# Substitutions in a minibinder against a dinitrogenase iron-molybdenum cofactor biosynthesis domain-containing protein

The target came from a Bacteroidales bacterium.

Target sequence: MKVALFIKKNELTVLHEEKARVVVFDIKEDKVVGVENVFLENKNNDSIANWLKQNSIKQIYLSQIDIQTYQKLNSKGIKVKTLESIENDKLFKSLALIIT

Starting binder: MSAEEVIAEYLKKVAKAVKKDGIKASIYALIGYATLASIVAKKNNKEEEEEEEEEGRRTRRVKFTEEDREEIEKIFRKGIKKIFNN

Predicted starting complex, target first:
């Protein structure tokens, strides 16, 4: 299962942030089996959504997101967690625990 | 910059955040881990670089062996001990 954090200045950021660092964790059987660092430049929301699907990324972490983009990603089978919902996210807690 | 220096930098950020904002601390730890993994991959010559055809997106994919994962975790835990415990 692949999950991604959208990062700028060591903090979660929004989907369309220029020059965001997207950190993808590949998790299998409660282990990190791969990591991918993607440096995005000048991307719109549609191209990012297509990239996420092409790379089989099932869940992303953002600081915030608008409802229309949220619904679009969900329709593509991509779960979105923001700073408002991340405290209750079991996968995020497991990931942080696995690496410590 | 060495793997140990990179991890120490991120783990100092974790230590400053851990009692005030656990989510922020977790994010710093995850970023540090990903950065360490990239350094270990370069050292072990296992990194693949790919550019997506459509745009100037650069991707560095790290495929772990069990030995790589053990090395990453060893360095990460050693950094944690230095910052939080003796």

Every structure and outcome here came from prediction, and no affinity was measured.

## 1. R60T

R60T had no expected effect on affinity and was not kept. Binder R60, in the second strand, formed a backbone hydrogen bond with target N37, and threonine did the same. A bond between backbones can survive a very different side chain.

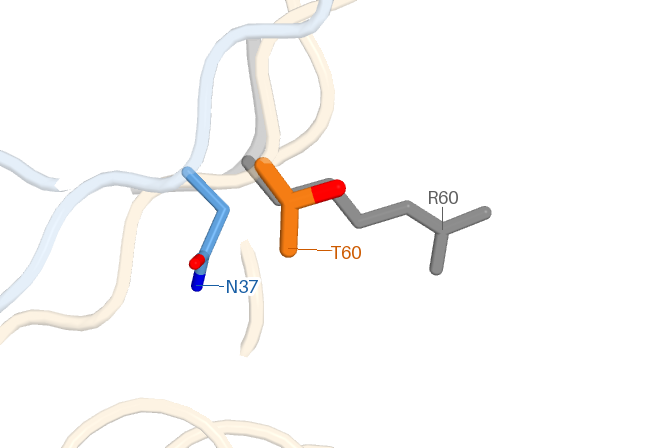
R60T beside target N37, with the old side chain gray, the new one orange and target residues blue. Dashes in these pictures mark polar contacts in a single prediction; the text follows the consensus of the predictions, so the two can differ.

## 2. E52Y, G56F, K63I

With E52Y, G56F and K63I, predicted engagement with the target remained steady, so the working design stayed. Where glycine had made little contact, binder F56 packed against target V38, L40, I48 and W51. However, binder R57 lost L40 and W51, so one residue may simply have replaced another on that patch. Binder I63 only grazed the target, and position 52 stayed clear of it.

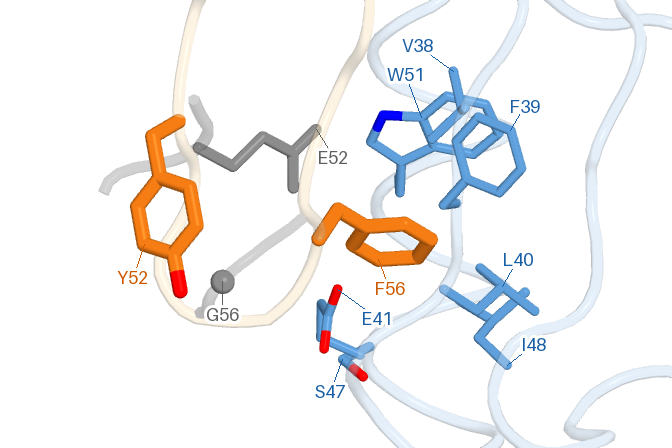
G56F and E52Y with target V38, L40, I48 and W51, the old binder overlaid on the new pose.

## 3. A37E, R57F

The A37E, R57F variant was predicted to associate less readily than the working design and was dropped. In the binder's second helix, position 37 traded packing on target V35 for a hydrogen bond to the N37 backbone. Binder F57 kept target L40 and W51 and reached N42, S47 and I48, but left V38. The pose shifted, and binder R58 lost its backbone bond to target F39, which may have outweighed the new packing.

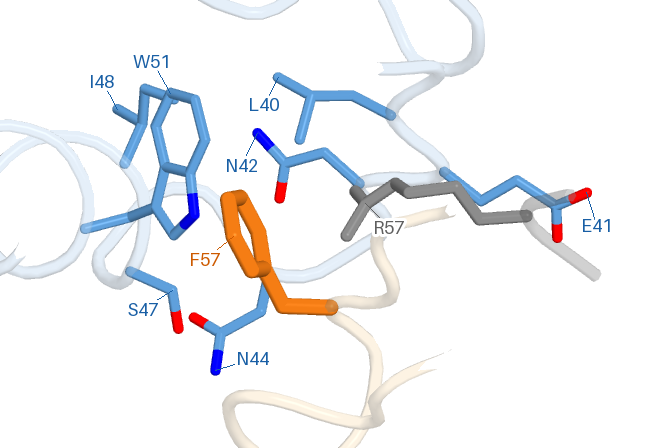
R57F with target L40, N42, S47, I48 and W51, the old binder overlaid on the new pose.

## 4. S26D, F64L, F76L

Together, S26D, F64L and F76L strengthened predicted binding, and this variant became the working design. Binder D26, in the second helix, retained serine's contact with target F92 and added A96. Binder L64 kept target V32 and V33 but released G34 and V35, while L76 in the third helix largely withdrew from target I99 and T100. The contacts did not explain the gain, and no single substitution could be credited.

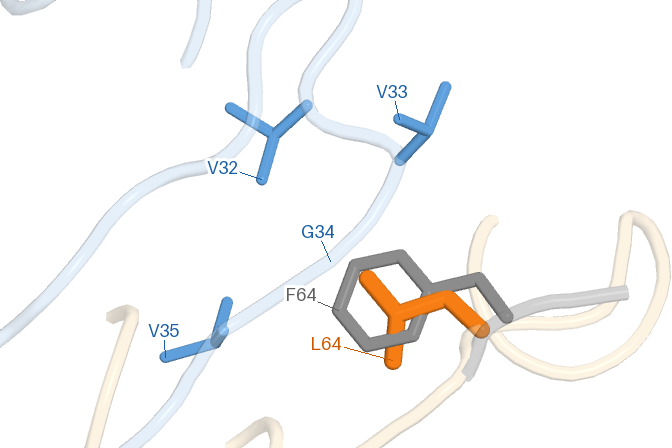
F64L beside target V32, V33, G34 and V35.

## 5. L30F, R69V

The L30F, R69V variant fell far short of the working design in the predictions and was discarded. No reliable complex emerged. Binder L30 had sat among target L5, F25, F92, L95 and I99, a hydrophobic pocket that a rigid aromatic ring may have overfilled. Binder R69 had only brushed target V32 and V33, though its replacement could also have contributed.

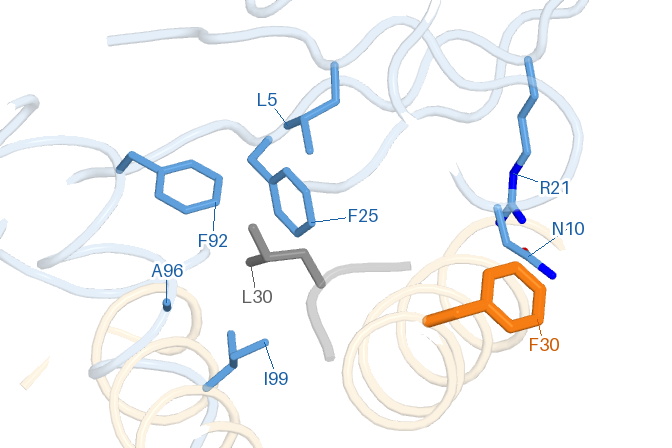
L30F among target L5, F25, F92 and I99, the variant overlaid on the earlier design's pose.

## 6. I31V, A34L, E55P

Carrying I31V, A34L and E55P, the binder was predicted to bind far more weakly and was set aside. Its placement on the target was uncertain. Binder I31 had rested against target I7 and N10, A34 against V23, and the loop residue E55 lightly against N42. Valine may have left a gap, leucine may have crowded the helix face, or proline may have strained the loop.

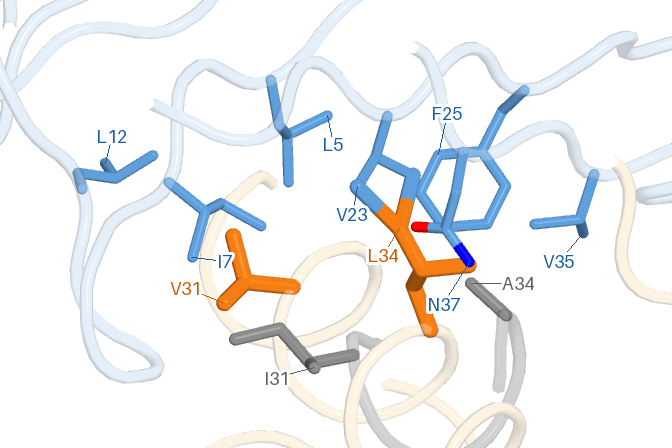
A34L and I31V near target I7, V23 and F25.

## 7. E55S, R61Y, L64M

The expected effect of E55S, R61Y and L64M on affinity was detrimental, and none was kept. Binder Y61 retained target E36, reached G34 and hydrogen-bonded to the target's D26. Binder M64 left target V32 for G34 and bonded to the V33 backbone, while S55 made no lasting contact. Meanwhile, binder R58 and R60 lost their backbone bonds to target F39 and N37, suggesting that the paired strands had loosened.

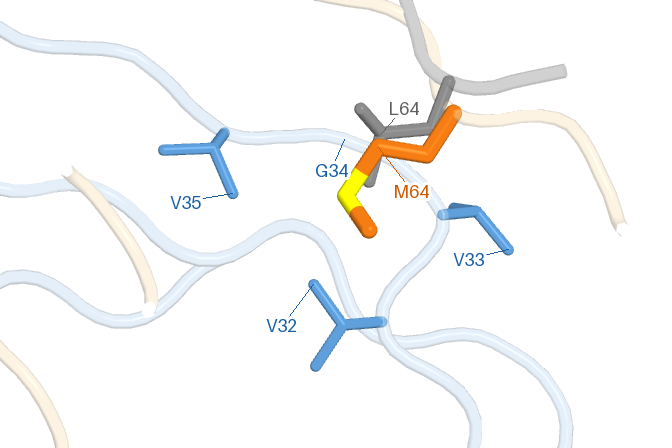
L64M beside target V32, V33 and G34.

## 8. I31R, R58D

With I31R and R58D, predicted engagement faded sharply, and the working design stayed. The variant had no dependable pose. Arginine brought a long, charged chain to where binder I31 had packed against target I7 and N10. Aspartate, a poor strand former, replaced binder R58, whose backbone had paired with target F39. Either could have disrupted the interface.

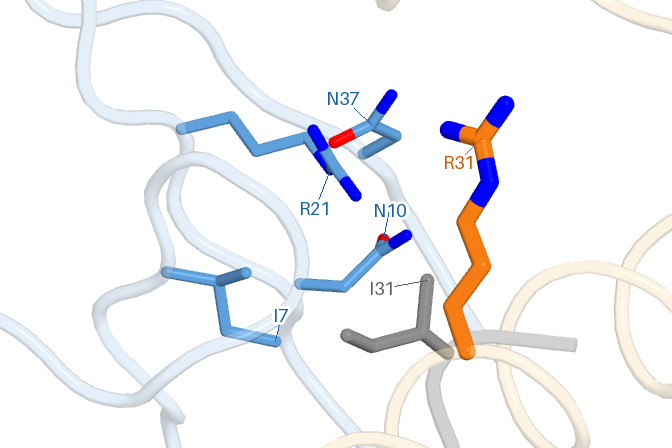
I31R near target I7, N10 and R21.

## 9. E9Y, K24Q

The E9Y, K24Q variant was predicted to associate more readily and became the working design. Binder E9, in the first helix, had lacked a stable contact, and K24, in the second, had only skimmed target E11. Both replacements hydrogen-bonded to target N10, with Q24 reaching its backbone. Neutral polar groups seemed to suit this loop, although their contributions were not separated. Binder R57 also gained a hydrogen bond to target S47, and A34 moved from target V23 to F25.

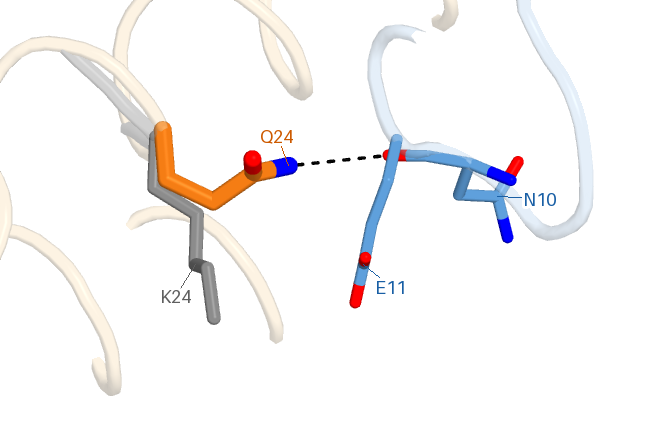
K24Q beside target N10 and E11.

## 10. I27V, A29E

I27V and A29E greatly weakened predicted binding and were dropped. The binder adopted another pose, in which V27 touched target Y61 instead of isoleucine's partners, L12 and F92. Binder A29 had lain just against target I99, whereas E29 found no lasting partner. A shorter hydrophobic chain or a new charge may have unseated the second helix.

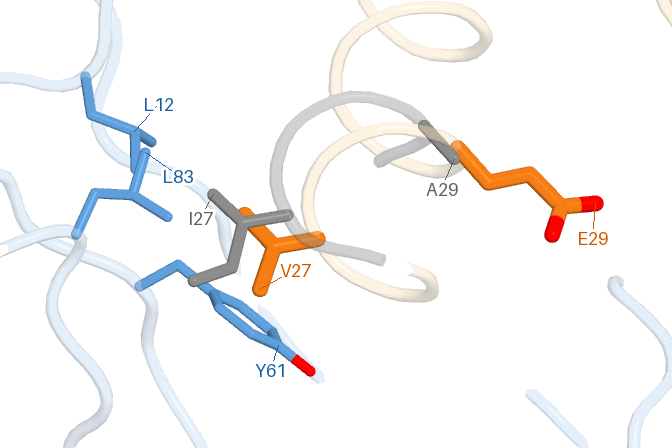
I27V and A29E with target L12, Y61 and L83, the old binder overlaid on the new pose.

## 11. D26A, R57I

In the predictions, D26A with R57I underperformed the working design by a wide margin and was not kept. Binder A26 held target F92 but lost A96. Binder I57 held target L40 and W51 but lost V38 and the hydrogen bond to S47. Nearby, binder E55 and G56 lost their bonds to target S47 and E41, so the start of the strand probably became less well anchored.

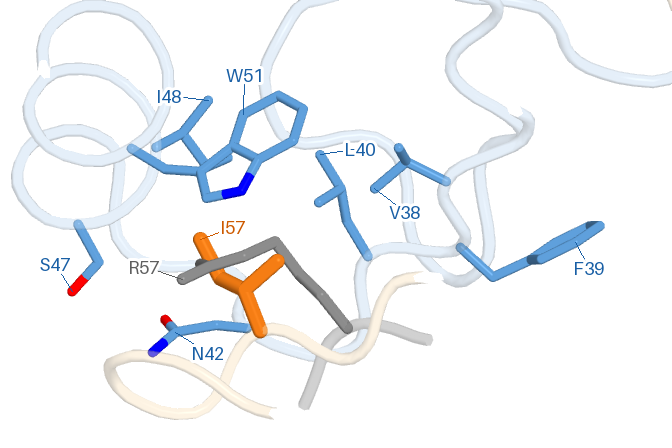
R57I near target V38, L40, S47 and W51.

## 12. R61Q, R69Q

With R61Q and R69Q, the binder was predicted to bind more weakly, and the working design stayed. The binder's arginines had lain near like charges on the target, R61 by K2 and R69 by K31. Glutamine removed that repulsion, but also R61's salt bridge to target E36 and R69's hydrogen bond to the V32 backbone. Binder Y9, E55 and G56 lost bonds too. The arginines apparently contributed more than they cost.

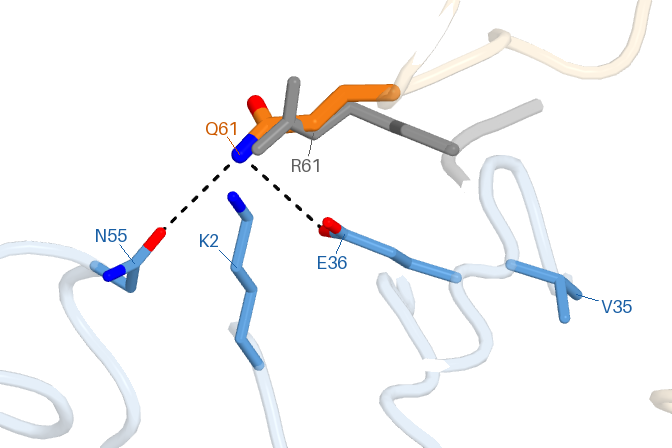
R61Q near target K2 and E36.

## 13. E55A, L64W

The expected effect of E55A and L64W was strongly detrimental, and both were discarded. Alanine could not make binder E55's hydrogen bond to target S47. Binder W64 covered target V33, G34 and V35, but gave up leucine's packing on V32 and backbone bond to V33. The bulky ring may have displaced the binder, since distant contacts with target N10 and F92 were also lost.

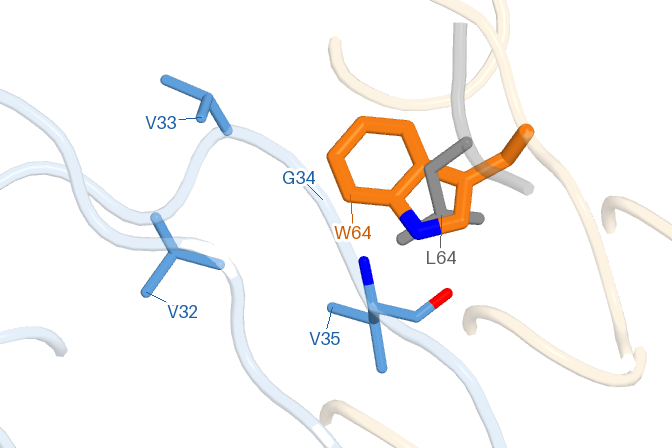
L64W along target V32, V33, G34 and V35, the old binder overlaid on the new pose.

## 14. A41V, E49V, R57I

Predicted engagement faded with A41V, E49V and R57I, so the working design stayed. The pose changed. Binder positions 41 and 49 had made no lasting contact, and as valines they added only a glancing touch from V41 to target N37. Binder I57 packed on target L40, S47 and W51, but without arginine's hydrogen bond or its reach to V38, a plausible source of the loss.

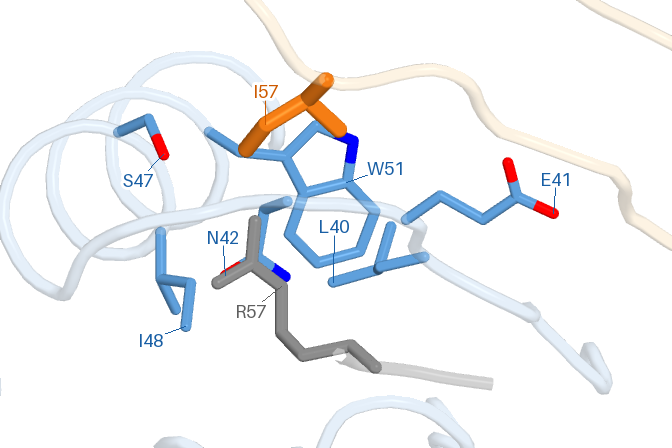
R57I near target L40, S47 and W51, the old binder overlaid on the new pose.

## 15. A29E

The A29E variant was predicted to associate far less readily and was dropped. Alanine had lightly touched target I99, and glutamate only skimmed A96, I99 and T100. A carboxylate without a partner was probably costly beside this largely nonpolar surface. Binder E55 and R69 also lost hydrogen bonds. This substitution alone could have accounted for the decline in variant 10.

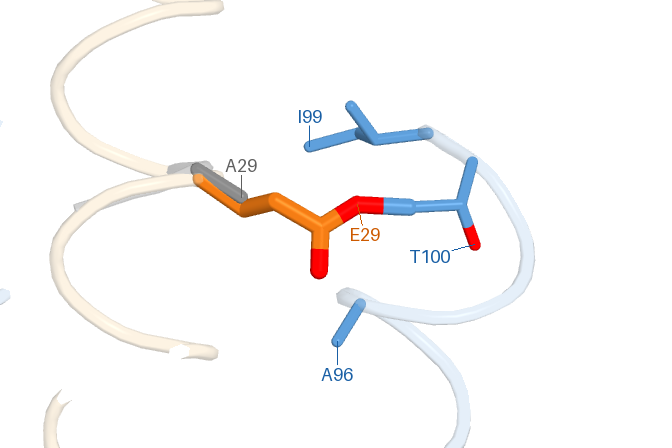
A29E beside target A96, I99 and T100.

## 16. R60T, E73K

R60T and E73K strengthened predicted binding, and both entered the working design. Binder T60 preserved the backbone bond to target N37, and position 73, in the third helix, had no stable target contact before or after. Binder R61 no longer lay near target K2, but the contacts otherwise offered no explanation. R60T had been neutral in variant 1, which pointed to E73K or the combination, although the background had since changed.

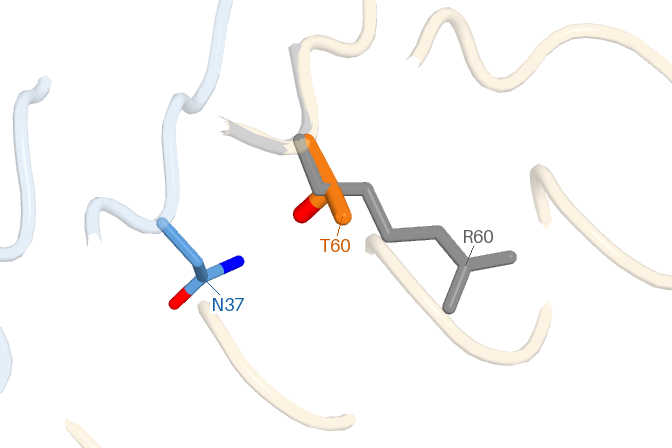
R60T beside target N37.

## 17. A29Y

A29Y outperformed the working design in the predictions and was carried forward. Where alanine had scarcely reached target I99, tyrosine packed against it and hydrogen-bonded to T100, although binder E55 lost its bond to target S47. Taken with A29E, this suggested that the site had room for a larger residue and favored a neutral ring with a polar tip over a negative charge.

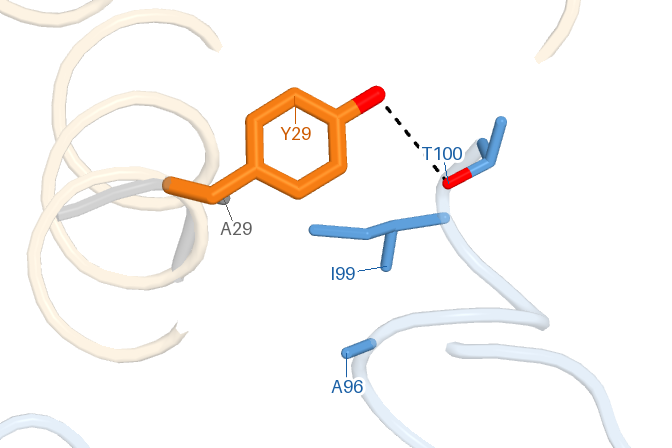
A29Y beside target A96, I99 and T100.

## 18. A41V, R57I

With A41V and R57I, the binder was predicted to bind more weakly, and neither was kept. Binder position 41 remained out of steady contact. Binder I57 retained target L40 and W51 and added K43, but again lost V38 and the S47 hydrogen bond. New bonds from binder S38 to target N37 and from E55 to K43 apparently did not compensate.

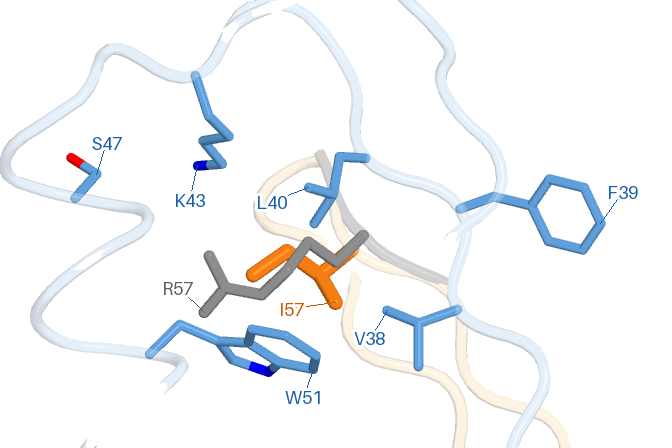
R57I near target V38, L40, K43, S47 and W51.

## 19. R57I

The expected effect of R57I alone was detrimental, and the working design stayed. Isoleucine kept target L40 and W51 but lost V38 and S47, and binder R58 stopped packing on target F39. Arginine's long chain can lie along hydrophobic residues while its tip forms a hydrogen bond. Neither isoleucine nor phenylalanine can do both, which may explain why every variant carrying either at position 57 fared worse.

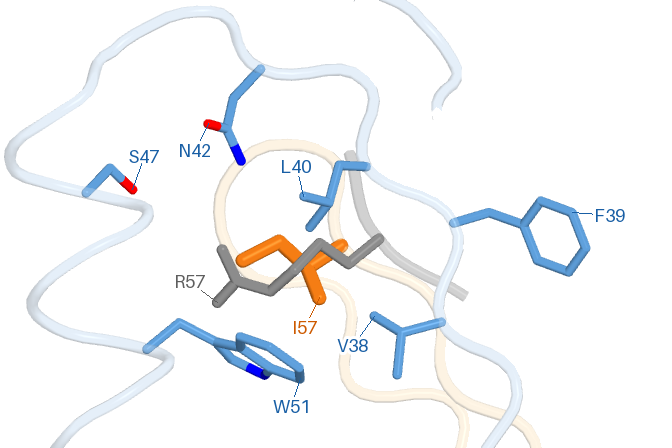
R57I near target V38, F39, L40, S47 and W51.

## The final design and what the predictions favored

The best design was variant 17, carrying E9Y, K24Q, S26D, A29Y, R60T, F64L, E73K and F76L. It was predicted to bind far better than the starting binder, with a confidently modelled interface.

Final binder: MSAEEVIAYYLKKVAKAVKKDGIQADIYYLIGYATLASIVAKKNNKEEEEEEEEEGRRTTRVKLTEEDREEIKKILRKGIKKIFNN

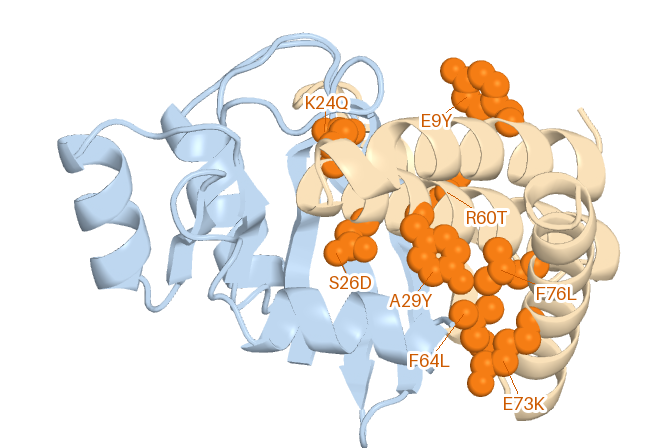
The whole final complex, with the target pale blue, the binder pale orange and side chains that differ from the start as orange spheres.

The predictions favored a close-fitting hydrophobic face on the binder's second helix. Binder L30 filled the pocket of target L5, F25, F92, L95 and I99, flanked by I23, I27, I31, Y33 and a small A34. Variants that altered positions 27, 30, 31 or 34 fared much worse, though each carried other substitutions. At the edges, neutral hydrogen-bonding residues were favored: binder Y9 and Q24 at target N10, and Y29 at target I99 and T100.

They also favored an intact strand pairing, joining the backbones of binder positions 56, 58, 60, 62 and 64 to target E41, F39, N37, V35 and V33. Position 60 accepted arginine or threonine, and the best design had a compact leucine at 64. Arginine was preferred at 57, across target V38, L40, W51 and S47, and probably at 61 and 69, facing target E36 and the V32 backbone.

The clearest things to avoid were glutamate at binder position 29 and isoleucine at 57. Bulkier residues at 30, 34 or 64 were also suspect, as was extra side-chain contact that came at the expense of backbone pairing.